# Nanobody substitutions against a SnoaL-like domain-containing protein

The target was a SnoaL-like domain-containing protein.

Target sequence: MAANLTLSPEEARDRIAIRQVIDRYAHCADRRLAEEQMSLFTEETHFVVYMQGEGTEPSQVVRKRQDLRPVFEFLVGFTHTTHFNGQSIIDIGSDGKTATGETYCIAYHLSEKDGQRQMYVASLRYQDTLTKGDDGTWLFSERKLYLDWSETRPSNP

Starting nanobody, numbered sequentially rather than by an antibody scheme: EVQLVESGGGVVQPGGSLRLSCAASGFTFRKSSMYWYRQAAGIERELIASITGNGKKSYVKSVKGRFTISRDNSENTMYLQMNSLRAEDTGLYYCAKLNLGDPDFFPVYLEELFYWGQGTLVTVSS

Folding the sequences together gives this model.
């Protein structure tokens, strides 16, 4: 049987809002807006990084919004970054106040070292849980980041 | 070489005050965000305050209104003024500077995000 092909106006609104939160995260990272990026998370939260990939021990675990600041500020070392979000599958719970999602992201990081420009490319997957507050605002209650593969190569502009 | 040296810890009664200092060298201090962490016995380090190169300050809820972070860029020194101290403020206080990313350094573990000082002990007891 085909998936639901029609959406209520409220569900459509929620799906757009959730995608905007996902994209705002990437925008904030690339524009170095760490305070705004932190505000996308609940105050008590669960941010997890698997630098060695799915099925391994987590590399980083952050449980409070405030502890995300240095994680997000880490990117300042790169001259440019682009977190390019791709396909995203979002499931809204039956109560309309929780959601889960999986989003692919190819992240490009440009820097210069010893006079040479280099590009670090990371293929990421985010597995998200979001909650809708009383004001209708969606926030990440959990974001798991998996590094699926990466490469570093010269960048000749 | 990055060096961070904390000082100013000690023993103090509840309700008292202490001022911690972090002397920094080996990097461009005025452009760096700086952090204070603390670690009570048997638990993980927790962020308590930060200050950007431009002087923007941030605090966790448990210390907001009691602690003040500041910096003196001419002396390459960060400070933490701690007032109205409580027993739960007891711990080892660390100065930290963020390791910025580059293609050859992408940290695997959270503690690799920082250069750390050795810490200064603060004990709040009657």

All structures and effects on binding described here were computed, not measured.

## Ser33 to Gly, Ser50 to Asp, Phe114 to Leu

Substituting Ser33 to Gly, Ser50 to Asp and Phe114 to Leu left predicted affinity about the same, so the starting nanobody remained the parent. Asp50 formed a salt bridge with target Arg69 but sat near the negative charge of target Glu73, which may have offset the gain. Gly33 made no lasting contact, and Leu114 still touched target Pro70.

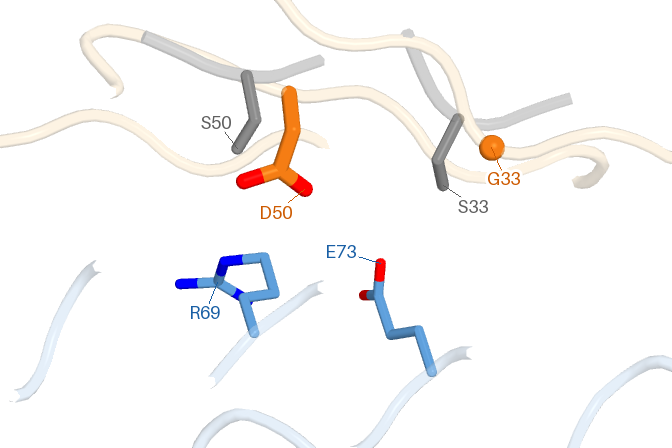
Ser50 to Asp and Ser33 to Gly beside target Arg69 and Glu73, with old side chains gray, new ones orange and target residues blue. Dashes in these pictures mark polar contacts in a single prediction; a bond that most other predictions lack is treated as absent in the text.

## Ser33 to Pro

Ser33 to Pro, in CDR1, was expected to enhance affinity, and this variant became the parent. Serine had only grazed target Glu73, whereas proline rested against target Val76, as binder Leu100 now did too. Covering this nonpolar side chain probably outweighed the losses, which included a backbone hydrogen bond from binder Gly101 to target Phe74.

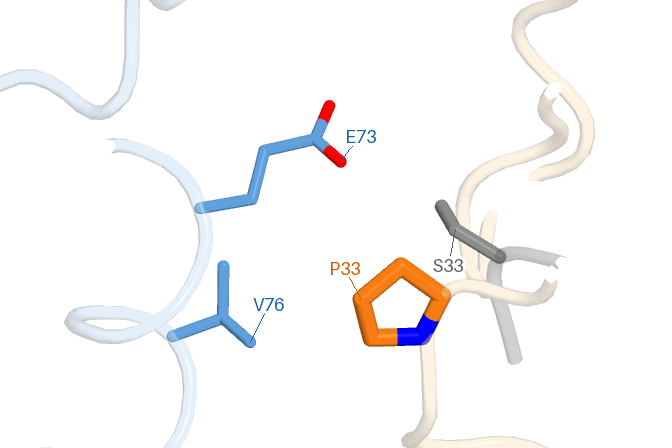
Ser33 to Pro beside target Glu73 and Val76.

## Pro33 to Thr, Leu110 to Phe, Glu111 to Asp

Together, Pro33 to Thr, Leu110 to Phe and Glu111 to Asp were expected to reduce affinity and were dropped. Thr33 gave up the contact with target Val76. In CDR3, Phe110 reached target Val62, Pro70 and Val71, but the loop lost backbone hydrogen bonds to target Ser59. Either loss could have outweighed the added packing. Neither residue at position 111 engaged the target.

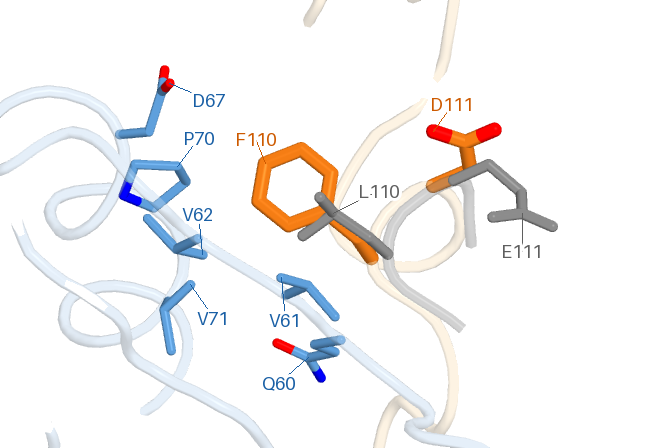
Leu110 to Phe and Glu111 to Asp, with target Gln60, Val62, Pro70 and Val71.

## Ser58 to Asp, Asp102 to Asn

Predicted affinity fell with Ser58 to Asp and Asp102 to Asn, so the parent stayed. In CDR2, Asp58 replaced a hydrogen bond to target Arg69 with a salt bridge, but also approached target Glu35. As at position 50, a neighboring acid may have undercut the new charge pair. Asn102 lost a marginal contact with target Lys113.

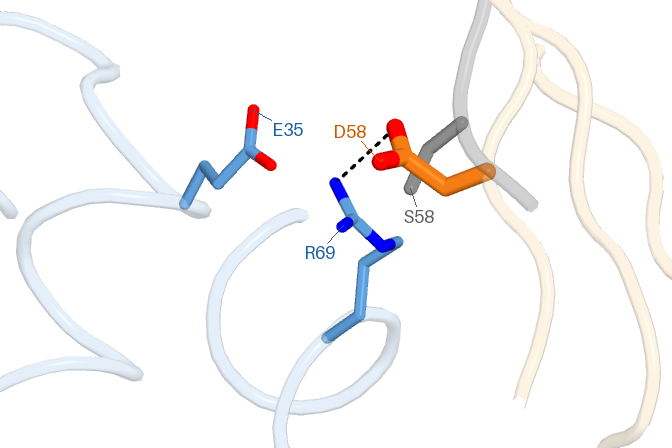
Ser58 to Asp with target Glu35 and Arg69.

## Phe106 to Glu, Val108 to Met, Leu113 to Arg

The CDR3 variant combining Phe106 to Glu, Val108 to Met and Leu113 to Arg was expected to leave affinity essentially unchanged and was not kept. Glu106 abandoned the ring's contacts with target Met51, Phe74, Phe78, His109 and Tyr120. New contacts may have compensated: Met108 reached target Gln52, Arg113 reached target Gln60, and binder Tyr109 formed a backbone hydrogen bond with target Ser59.

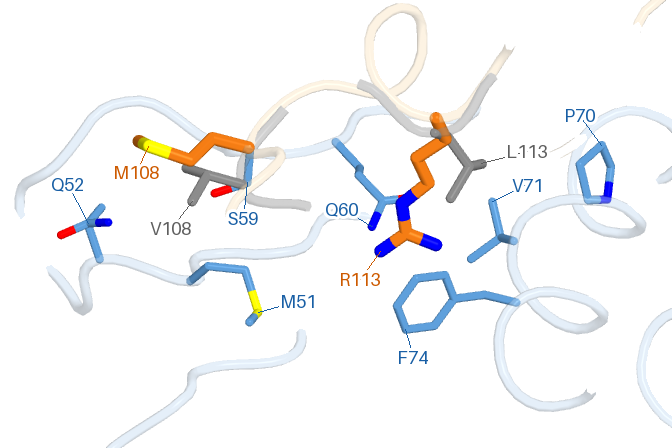
Leu113 to Arg and Val108 to Met near target Gln52, Ser59, Gln60 and Phe74.

## Leu98 to Tyr, Leu110 to Tyr, Leu113 to Pro

Leu98 to Tyr, Leu110 to Tyr and Leu113 to Pro were expected to reduce affinity sharply and were discarded. The nanobody shifted, with Tyr98 meeting target Gln60, Val71 and Phe74 instead of Pro70 and Glu73. Tyr110 lost the backbone bond to target Ser59, and Pro113 left the target helix bearing Pro70, Val71 and Phe74. Bulkier rings and a backbone-restricting proline may have been incompatible with the parent's fit.

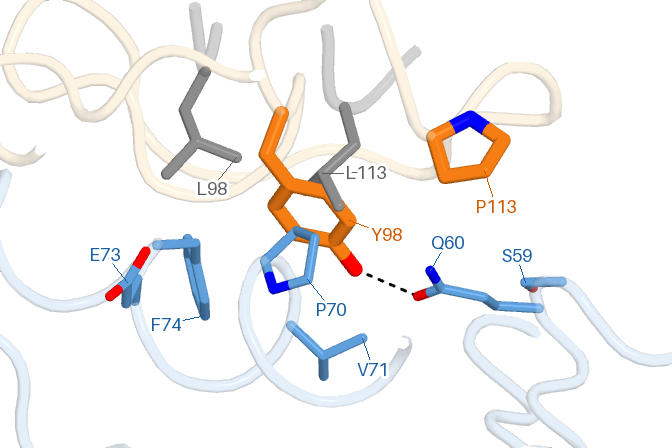
Leu98 to Tyr and Leu113 to Pro near target Gln60, Pro70, Val71, Glu73 and Phe74.

## Tyr35 to His, Leu98 to Glu, Phe106 to Val

A large drop in predicted affinity ruled out Tyr35 to His, Leu98 to Glu and Phe106 to Val. The complex could not be modelled reliably, so the new contacts were unknown. In the parent, Tyr35 and Leu98 both lay against target Pro70 and Glu73, with Tyr35 hydrogen-bonded to that glutamate. A shorter histidine might have missed the bond, and Glu98 might have been repelled.

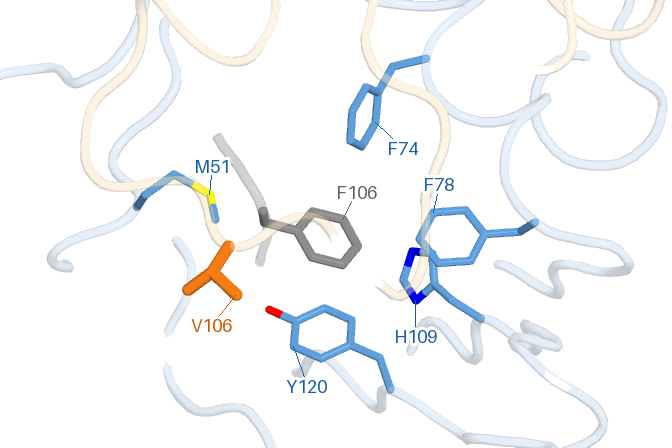
Phe106 to Val, overlaid on the parent's pose, with target Met51, Phe74, Phe78, His109 and Tyr120.

## Asp102 to Asn, Pro107 to Ala, Val108 to Met

Asp102 to Asn, Pro107 to Ala and Val108 to Met were expected to enhance affinity, and all were carried forward. Met108 took over the packing that Pro107 had made on target Phe74, and its backbone bonded to target Gln60 instead of Ser59. Binder Phe106 moved from target Met51, Phe74 and Phe78 to the strand residues Ala122, Leu124, Leu145 and Leu147. Removing the proline may have let CDR3 rearrange, although no variant tested that alone.

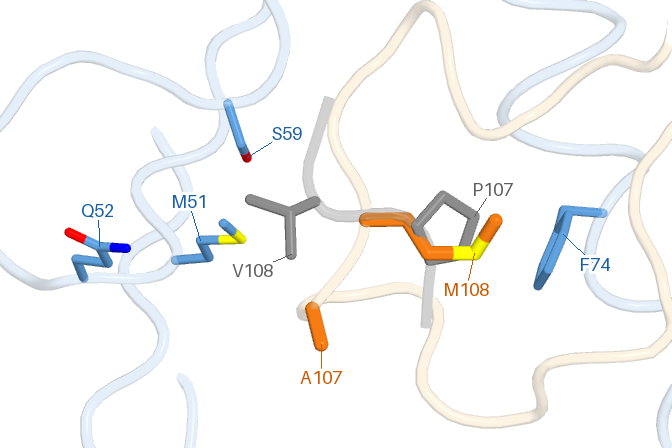
Val108 to Met and Pro107 to Ala with target Met51, Gln52, Ser59 and Phe74.

## Leu113 to Arg

On its own, Leu113 to Arg made little difference to predicted affinity, and leucine was retained. Arginine kept the contact with target Phe74 and exchanged target Val71 for Gln60. Its long aliphatic stem probably stood in for some of the leucine's packing.

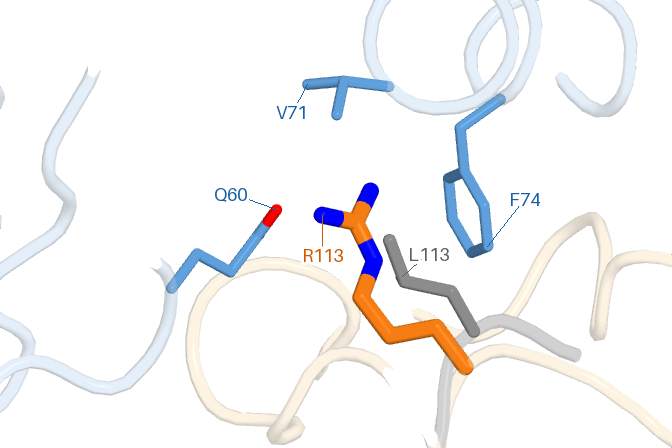
Leu113 to Arg beside target Gln60, Val71 and Phe74.

## Asp104 to Leu, Phe106 to Tyr

The variant with Asp104 to Leu and Phe106 to Tyr was expected to enhance affinity and became the parent. Leu104 settled against target Tyr120, which aspartate had scarcely reached. Tyr106 kept target Tyr120, Leu124 and Leu145, adding Val49 and a hydrogen bond with Ser59 that involved the backbone. Between them, binder Phe105 gained target Leu75, Phe78 and His109. Fuller coverage of this largely nonpolar surface probably helped, though neither substitution could be credited separately.

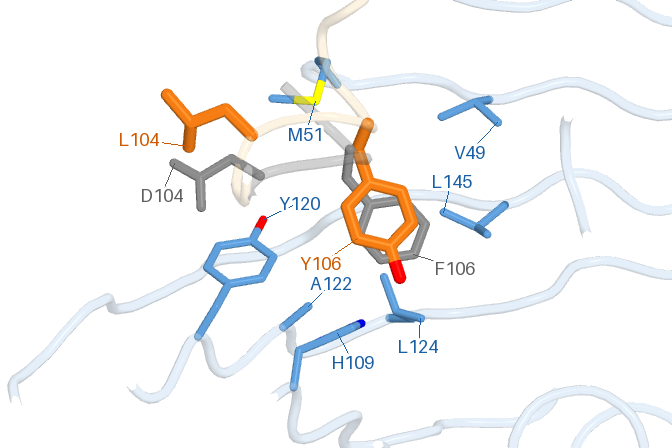
Phe106 to Tyr and Asp104 to Leu with target Val49, His109, Tyr120, Leu124 and Leu145.

## Phe105 to Met, Tyr106 to Thr, Leu110 to Ile

Affinity was expected to fall with Phe105 to Met, Tyr106 to Thr and Leu110 to Ile, and none was kept. Met105 had no stable partner and Thr106 only brushed target Ser59, so the packing of both rings was gone, a likely cause of the decline. Ile110 touched target Pro70 in place of Gln60 and Val62.

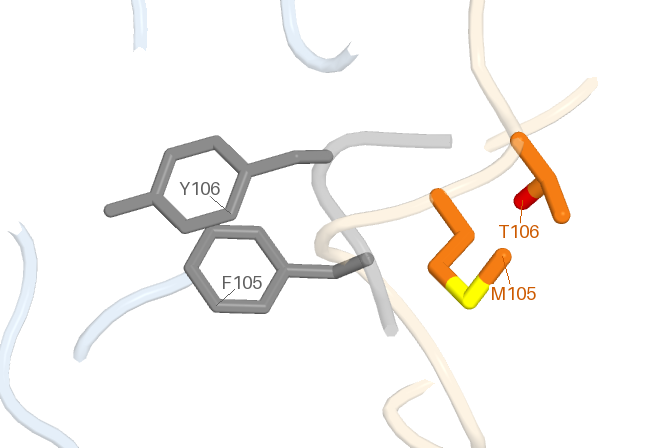
Tyr106 to Thr and Phe105 to Met, with the parent overlaid on the variant's pose.

## Asn102 to Val, Leu113 to Lys

Asn102 to Val with Leu113 to Lys was expected to reduce affinity greatly, leaving the parent in place. The local contacts did not explain this, since Val102 packed against target Phe74 and Lys113 retained target Val71 and Phe74. The nanobody as a whole moved, however, separating binder Pro33 from target Val76 and binder Leu98 from target Pro70. Binder Phe105 also lost its backbone bond to target Gln60.

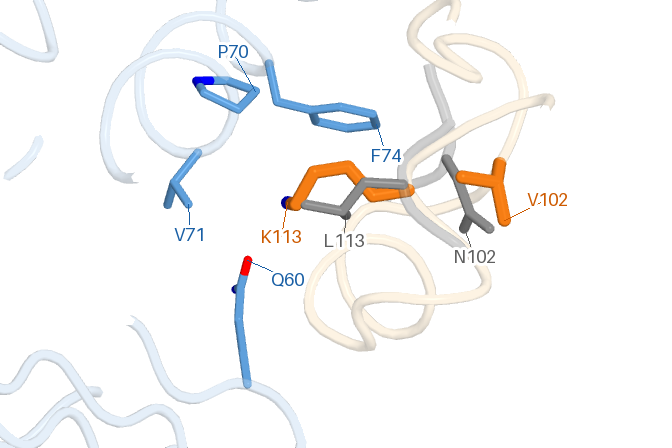
Leu113 to Lys and Asn102 to Val near target Gln60, Pro70, Val71 and Phe74.

## Tyr35 to Asp, Tyr106 to Gly

Tyr35 to Asp and Tyr106 to Gly lowered predicted affinity steeply and were discarded. No trustworthy binding geometry emerged, so any explanation was tentative. Asp35 would have put an acid where tyrosine had hydrogen-bonded to target Glu73, and Gly106 had no side chain to cover the target's nonpolar strands.

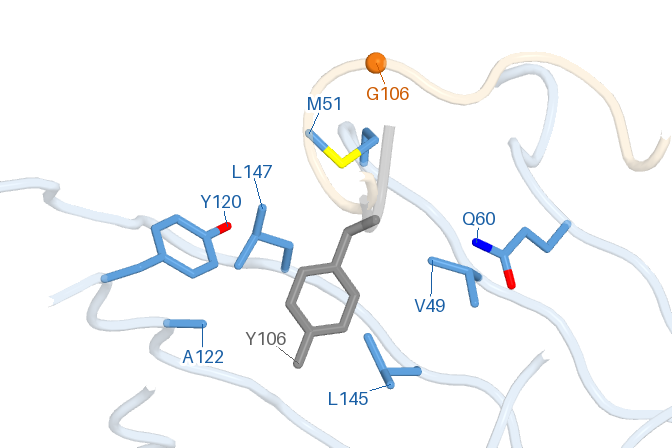
Tyr106 to Gly, overlaid on the parent's pose, with target Val49, Tyr120, Ala122 and Leu145.

## Tyr106 to Arg

The single substitution Tyr106 to Arg was expected to reduce affinity and was not adopted. Arginine found no lasting contact, whereas tyrosine had met target Val49, Tyr120, Leu124 and Leu145. Neighboring Phe105 also lost target Phe78, His109 and the bond to Gln60. This suggested that a charge suited the patch poorly and that, in this parent, Tyr106 helped position the loop.

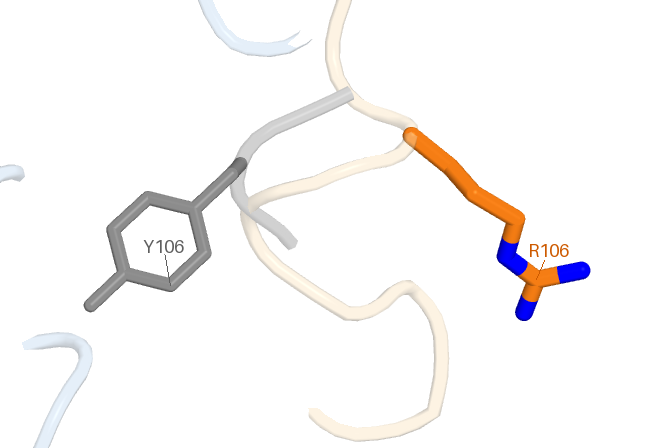
Tyr106 to Arg, with the parent overlaid on the variant's pose.

## Ser58 to Arg, Tyr106 to Gly

Pairing Ser58 to Arg with Tyr106 to Gly was expected to reduce affinity severely, and the parent was kept. Arg58 formed a salt bridge with target Glu35 but lay near target Arg69, mirroring the conflict seen with Asp58. Gly106 lost hold of the target, the nanobody shifted, and binder Phe105 left target Phe74 and Leu75 for Val49. Both charge repulsion and the missing ring may have contributed.

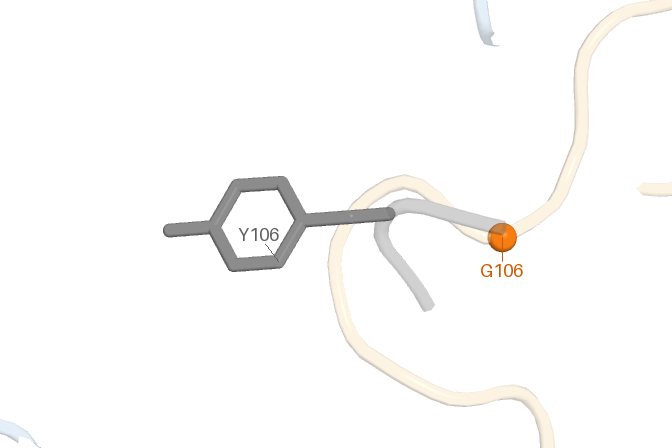
Tyr106 to Gly, with the parent overlaid on the variant's pose.

## The final design and what the predictions favored

The best design carried Ser33 to Pro, Asp102 to Asn, Asp104 to Leu, Phe106 to Tyr, Pro107 to Ala and Val108 to Met. Its interface was modelled with confidence, and its predicted affinity was far above that of the starting nanobody.

Final sequence: EVQLVESGGGVVQPGGSLRLSCAASGFTFRKSPMYWYRQAAGIERELIASITGNGKKSYVKSVKGRFTISRDNSENTMYLQMNSLRAEDTGLYYCAKLNLGNPLFYAMYLEELFYWGQGTLVTVSS

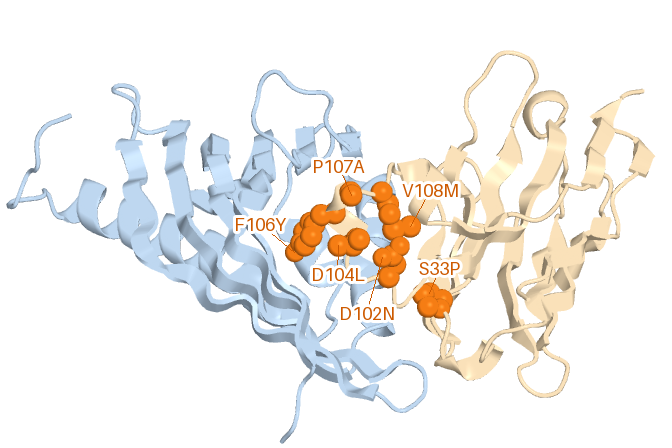
The final complex, with the target pale blue, the binder pale orange and the substituted side chains as orange spheres.

The predictions favored a largely hydrophobic CDR3. Aromatic Phe105 covered target Phe74, Leu75, Phe78 and His109, while Leu104 and Tyr106 covered the strand surface around target Tyr120. Nonpolar side chains at binder positions 98, 100, 108 and 113 surrounded target Phe74, although arginine was tolerated at 113. Backbone hydrogen bonds tied the loop to target Ser59 and Gln60.

Outside CDR3, the preferred residues were proline at 33 against target Val76, tyrosine at 35 bonded to target Glu73, and a neutral serine at 58 bonded to target Arg69. The predictions argued against small or charged replacements at 106 once its ring lay on the target's strands. Less directly, because these came only in combined variants, they also argued against replacing Tyr35 or Leu98, or placing either charge at 58, between target Glu35 and Arg69.